The target is the bifunctional adenosylcobalamin biosynthesis protein from Alphaproteobacteria.

Target sequence: MTVILVTGGARSGKSRRAEVRARSFAGQPVYIATAEALDAEMDERIARHRARRGNDWIEREVPLDLVEALTETDGAGARLVDCLTLWLSNLLHAERDWPQEVMRLANALPRQQSPVILVTNEVGLGIVPDNALARTFRDAAGLMNQTIAEVANEVEFVVAGLPMKLK

Starting minibinder sequence: MSIKELKKFIEEIEKKAEESDNDVEVAAYIFFALVMLLFAFKKFKKKDKKDDEDEEYLKKLIKYYRKKLQIYLL

Structure prediction before any mutation:
């Protein structure tokens, strides 16, 4: 089993790097998008990103149930989850038990037969509104990323399109 | 936090996001705005008396920031 976490800033090139990693494994890769088609404009944006990636991906829209999607797509090509930051925001919006969901994901990842590449973002580093609630949610994003990084075999930080191996 | 205080906080976040040229900062500001709105809405739903204008305000901004976050990270 191979679990790769790719992190960086929003415009760092981390998604393109994750695509490179996913394609490097045998089999047809699966793109698991946590973004939703919230309106017609978003639907068009999602379609443009799909077209850029090419026709060689199996595409899944999975805003909430990541563990189920990973289980259903296991055993063949790599799965690329893009991204954990949006996933967390979706869990919060749906009023799901996000600590439990993060632990479910962390427990499921080592059991996967085919590779999983997960994209996340560096949010909350040093930016803390003067508010106890904001501090709690900054910690949530950090805890999610730390929890997944702990179970990952490799962690890459991408800046200016260049990957730096952290683990 | 009152709705009035929340409006002021969101305006401050928008200003800081517009002034930033750091994509980590911008993503963080958008994320925090969304999270604060979601928490405020959860507390709002528990009130005995609910202002329809306040409810519509919160729903509209949550939808806006969910979309904004997706656009920025996508």
């Amino acid at each position: 089993m191979t679990v790769i976490l790719v992190t960086g800033g929003a415009r760092s090139g981390k998604s393109r790097r994750a695509e490179v990693r996913a394609r490097s494994f045998a089999g047809q890769p699966v793109y698991i998008a946590t973004a939703e088609a919230l309106d017609a404009e978003m639907d068009e944006r999602i379609a443009r990103h799909r077209a850029r990636r090419g026709n060689d991906w199996i595409e899944r829209e999975v805003p909430l149930d990541l563990v189920e999607a990973l289980t259903e797509t296991d055993g063949a090509g790599a799965r690329l989850v893009d991204c954990l930051t949006l996933w967390l925001s979706n869990l919060l919006h749906a009023e799901r038990d996000w600590p439990q969901e993060v632990m479910r994901l962390a427990n499921a990842l080592p059991r996967q037969q085919s590779p999983v590449i997960l994209v996340t973002n560096e949010v909350g580093l040093g930016i803390v509104p003067d508010n106890a609630l904001a501090r709690t949610f900054r910690d949530a994003a950090g805890l999610m990323n730390q929890t997944i990084a702990e179970v990952a075999n490799e962690v890459e930080f991408v800046v200016a399109g260049l990957p730096m191996k952290l683990k | 936090m009152s709705i009035k205080e929340l409006k002021k906080f969101i305006e401050e976040i928008e200003k800081k996001a517009e002034e930033s040229d750091n994509d980590v900062e911008v993503a963080a500001y958008i994320f925090f705005a969304l999270v604060m709105l979601l928490f405020a809405f959860k507390k709002f739903k528990k009130k005995d008396k609910k202002d329809d204008e306040d409810e519509e305000y919160l729903k509209k901004l949550i939808k806006y920031y969910r979309k904004k976050l997706q656009i920025y990270l996508l």

All structures and binding effects described here are computed predictions, not measurements.

## Candidate 1

What happens when the starting binder takes L73H, in helix 3?

Result: Binding is predicted to weaken greatly, and the starting design remains the current lead. L73 rests against target T85, L86 and N121, whereas the histidine variant cannot be placed reliably. This site probably prefers a nonpolar side chain.

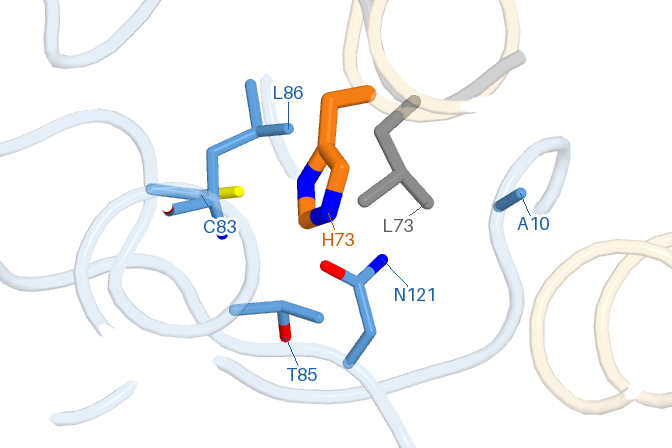
L73H overlaid on the earlier pose near target T85, L86 and N121, with the old side chain gray, the new one orange and target residues blue. These views use one predicted model apiece and draw its polar contacts as dashes; the text counts only contacts that most of the models share.

## Candidate 2

How does L34K, in helix 2, affect binding?

Result: It is predicted to be strongly deleterious and is dropped. L34 only grazes target S89, and the variant has no dependable bound structure. So slight a contact explains little, though a charge here might disturb the binder's own packing.

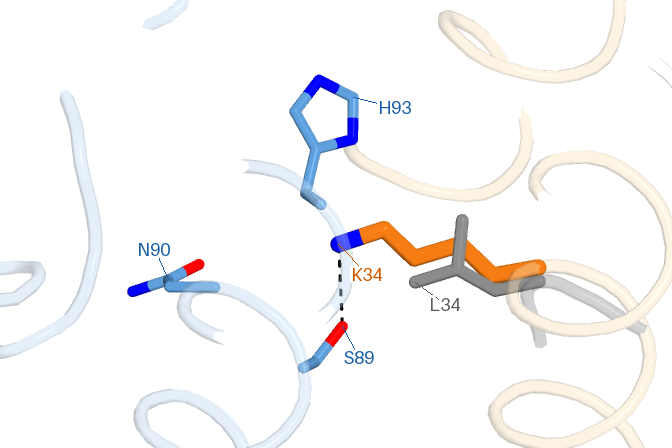
L34K beside target S89, N90 and H93.

## Candidate 3

What does V35F do in helix 2?

Result: This substitution is expected to enhance affinity and enters the current lead. Valine contacts target F137, while phenylalanine also reaches L92, L133 and T136. The larger ring appears to fill this mostly hydrophobic patch more completely.

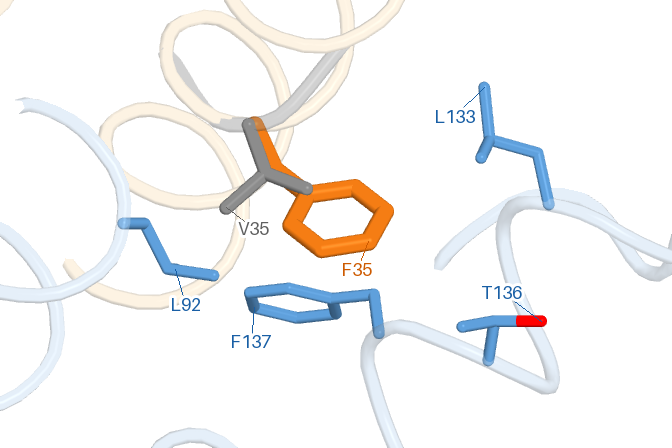
V35F with target L92, L133, T136 and F137.

## Candidate 4

How do K42E in helix 2 and Q70H in helix 3 fare together?

Result: The pair is predicted to be neutral and is not kept. Position 42 loses only a marginal contact with target E95. Like glutamine, H70 meets target A35, L38, M42 and L86 and hydrogen-bonds to the E36 backbone, which may explain the tolerance.

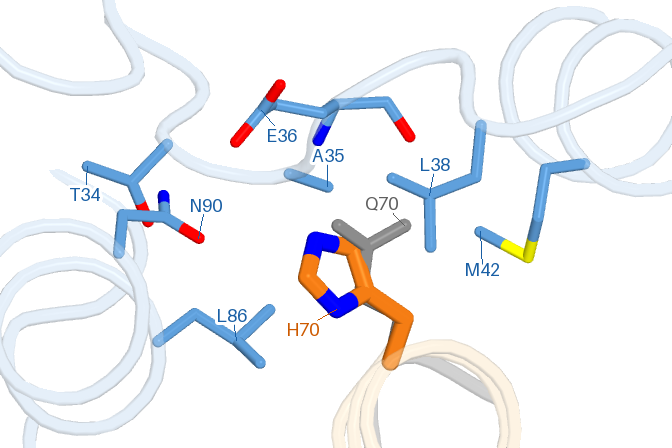
Q70H among target A35, E36, L38, M42 and L86.

## Candidate 5

What follows from L38E in helix 2 with R66Q and K67M in helix 3?

Result: By the model, this candidate is far less likely to bind, and it is discarded. In the current lead, binder L38 contacts target L92 and H93, while R66 forms a salt bridge to target E36, and K67 to D39 and E41. The variant's placement is uncertain. Removing positive charges facing this acidic patch may hurt, as may putting glutamate beside target L92.

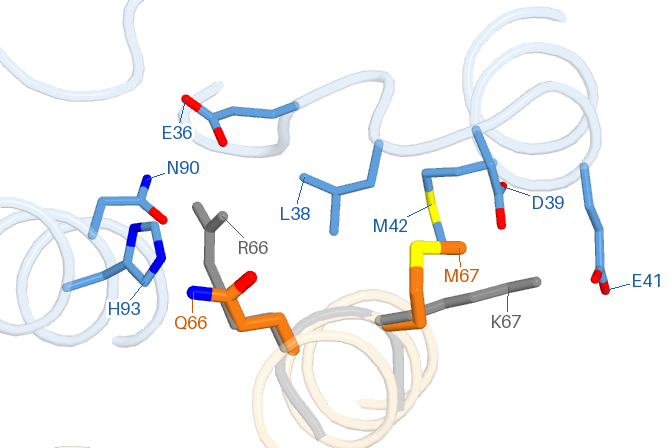
K67M and R66Q superimposed on the earlier pose near target E36, D39 and E41.

## Candidate 6

What is the effect of V24T and L34F in helix 2 plus L69T in helix 3?

Result: Predicted affinity is about the same, so the current lead stands. T24 trades target E122 and L125 for G9 and a hydrogen bond to the A10 backbone. F34 gains target H93, while T69 loses L86. Gains and losses may cancel.

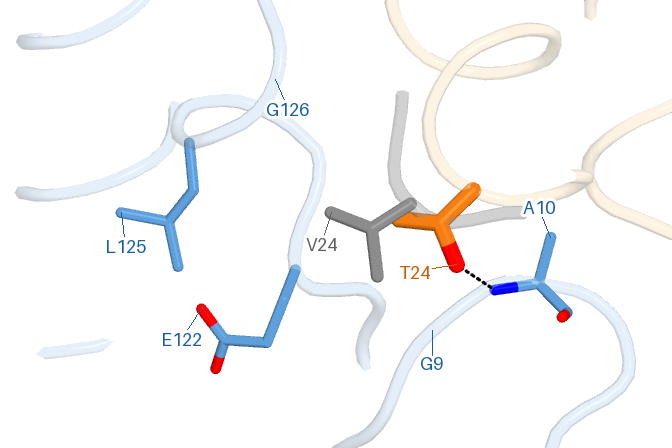
V24T with target G9, A10, E122 and L125.

## Candidate 7

Do Y29F and K45R, both in helix 2, change binding?

Result: Together they are predicted to strengthen it, and both are carried forward. F29 still touches target I127 and V128 but loses tyrosine's hydrogen bond to the I127 backbone. Binder R45 preserves the salt bridge to target E95. These contacts do not explain the gain.

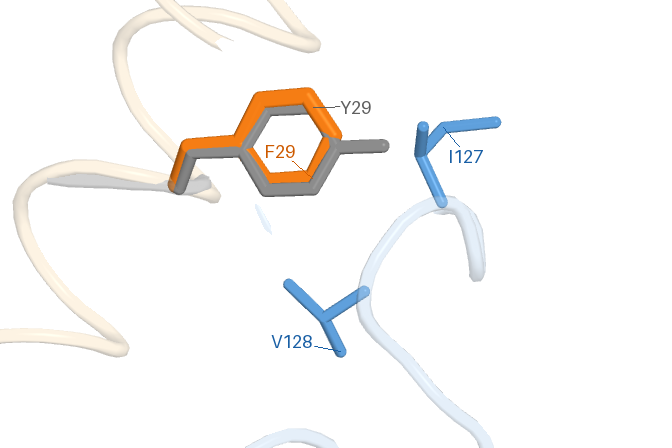
Y29F beside target I127 and V128.

## Candidate 8

What comes of combining K63R and R66Q in helix 3?

Result: They are expected to reduce affinity, and neither is kept. R63 makes fuller contact with target L38. Q66 replaces the salt bridge to target E36 with a hydrogen bond and loses H93. Arginine's charge and reach may matter at 66, although that substitution is not isolated.

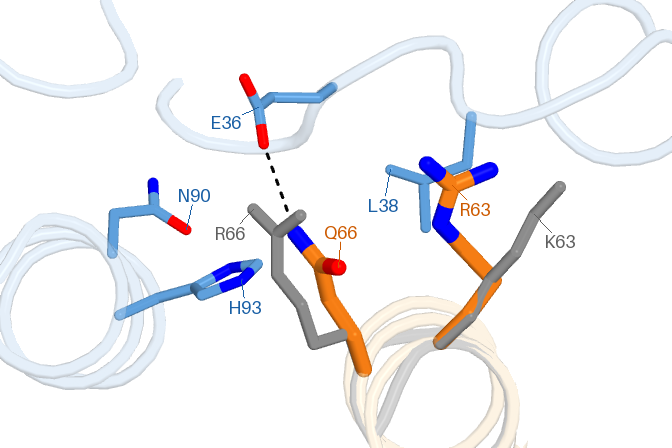
R66Q and K63R near target E36, L38 and H93.

## Candidate 9

How does the binder respond to D23Y and L38I in helix 2?

Result: It becomes a poorer predicted binder, leaving the current lead in place. I38 retains target L92 and H93. Y23 lies against target A10 and R11 but lacks aspartate's hydrogen bonds to their backbone, a plausible source of the loss.

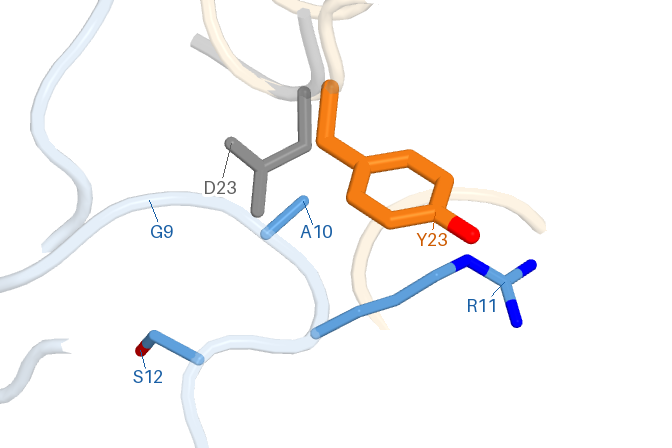
D23Y at target G9, A10, R11 and S12.

## Candidate 10

What does K42I, in helix 2, do on its own?

Result: It is predicted to be deleterious and is set aside. Either side chain merely brushes target E95, so local contacts offer no explanation. The effect may be indirect, since hydrogen bonds from binder D23 to target A10 and from binder Y72 to target R11 disappear.

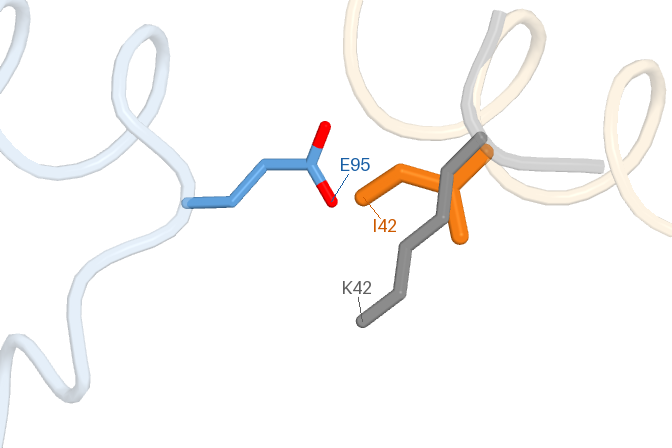
K42I near target E95.

## Candidate 11

What happens with A28T and L38I in helix 2 and L74M at the C-terminus?

Result: The combination is predicted to be beneficial and becomes the current lead. T28 exchanges target V123 for G124 and I127, hydrogen-bonding to the G124 backbone. I38 keeps leucine's partners, and M74 adds target R45 and I46 to H49. The new hydroxyl and the flexible methionine may both help, but their contributions cannot be separated.

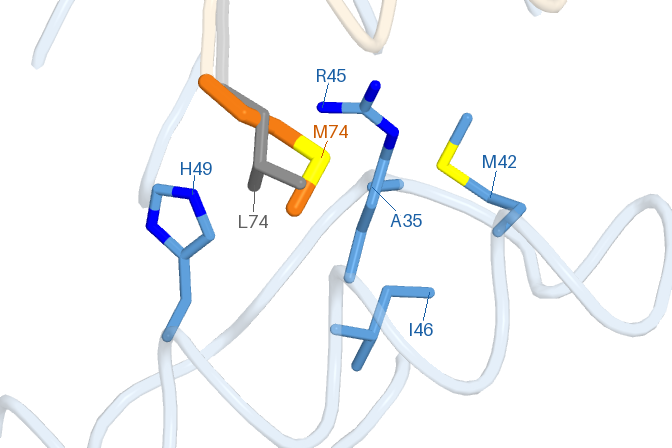
L74M with target R45, I46 and H49.

## Candidate 12

How does D23Y fare alongside I71E and Y72L in helix 3?

Result: A large drop in affinity is expected, and the candidate is discarded. Y23 again lacks the hydrogen bonds to the target backbone. E71 still contacts target M42 and R45 but brings a like charge near E41. L72 loses tyrosine's packing against target R11, though its backbone hydrogen-bonds to that residue. Any of these could contribute.

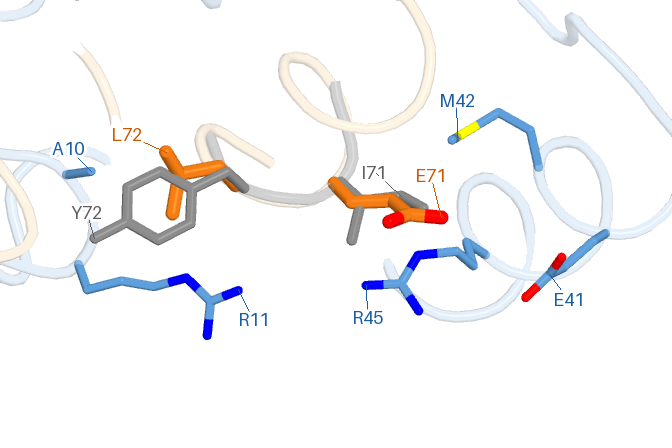
I71E and Y72L with target A10, R11, E41, M42 and R45.

## Candidate 13

What if the current lead receives just D23Y and Y72L?

Result: This is a far poorer predicted binder and is not kept. The hydrogen bonds from D23 and the packing of Y72 against target R11 are both gone. The large loss does not require I71E, and may reflect a looser hold on the target loop around A10 and R11.

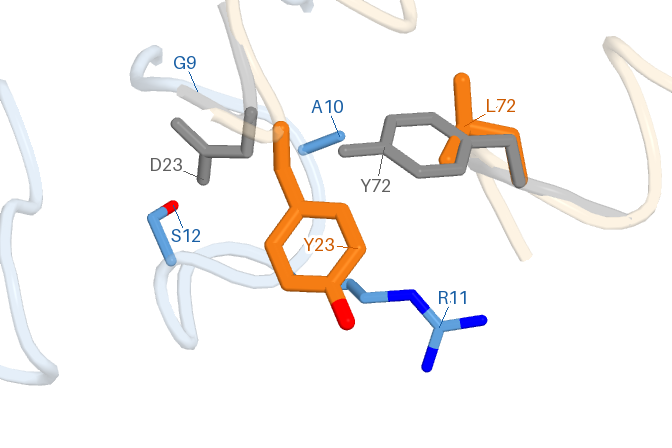
D23Y and Y72L beside target G9, A10, R11 and S12.

## Candidate 14

What is the effect of D23Y with K63F and I71E in helix 3?

Result: Binding is predicted to weaken, so the current lead stays. F63 gains contact with target L38 and D39, but Y23 forfeits aspartate's hydrogen bonds and E71 sits near target E41. The loss is smaller than in candidate 12, perhaps because Y72 is retained or because F63 compensates.

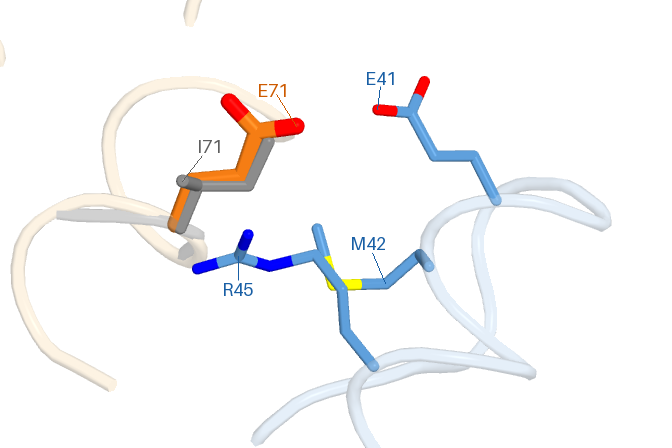
I71E near target E41, M42 and R45.

## Candidate 15

How does V24T, in helix 2, behave alone?

Result: It is expected to reduce affinity and is not adopted. Valine sits against target E122 and L125, while threonine only skims G9 and E122. Binder D23 and T28 also lose hydrogen bonds to target A10 and G124, respectively. Nonpolar packing seems preferable here. In candidate 6, the other substitutions or threonine's own hydrogen bond may offset the cost.

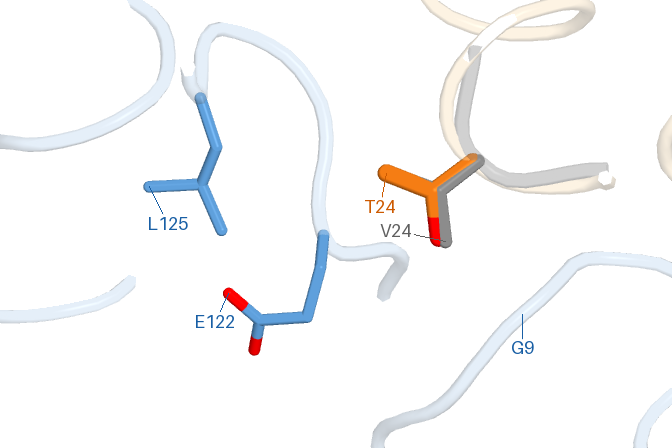
V24T beside target G9, E122 and L125.

## The final design

Candidate 11 is the best overall and a far better predicted binder than the start. It carries A28T, Y29F, V35F, L38I, K45R and L74M, and its interface is modelled with confidence.

Final sequence: MSIKELKKFIEEIEKKAEESDNDVEVATFIFFALFMLIFAFKKFRKKDKKDDEDEEYLKKLIKYYRKKLQIYLM

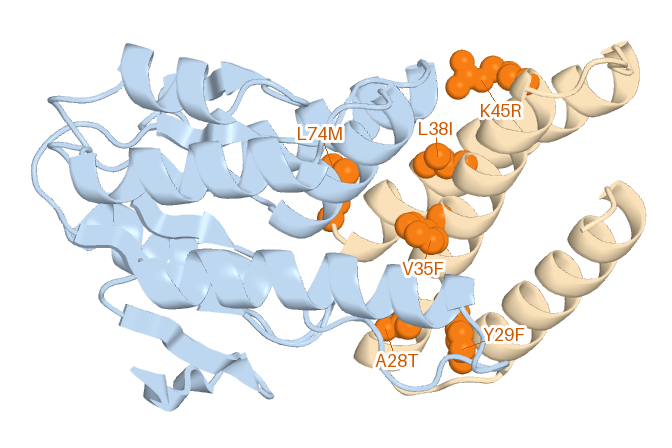
The final complex, with the target pale blue, the binder pale orange and side chains that differ from the start as orange spheres.

## What this target wants

On binder helix 2, the predictions favor aromatic F31, F32 and F35 against the hydrophobic surface around target F137, with the benefit of F35 shown by a single substitution. They also favor valine at 24. T28, which hydrogen-bonds to target G124, and the terminal M74, which reaches target R45, I46 and H49, are supported only in combination, as are binder F29, I38 and R45.

On helix 3, the predictions favor nonpolar L73 against target T85 and L86. Combined substitutions suggest keeping positive R66 and K67 opposite target E36, D39 and E41, and holding the target's A10 and R11 with a small hydrogen-bond acceptor at 23 and an aromatic ring at 72.

The predictions argue against L73H, L34K, K42I and V24T individually. Less directly, they disfavor tyrosine at 23, leucine at 72 and glutamate at binder positions 38 and 71.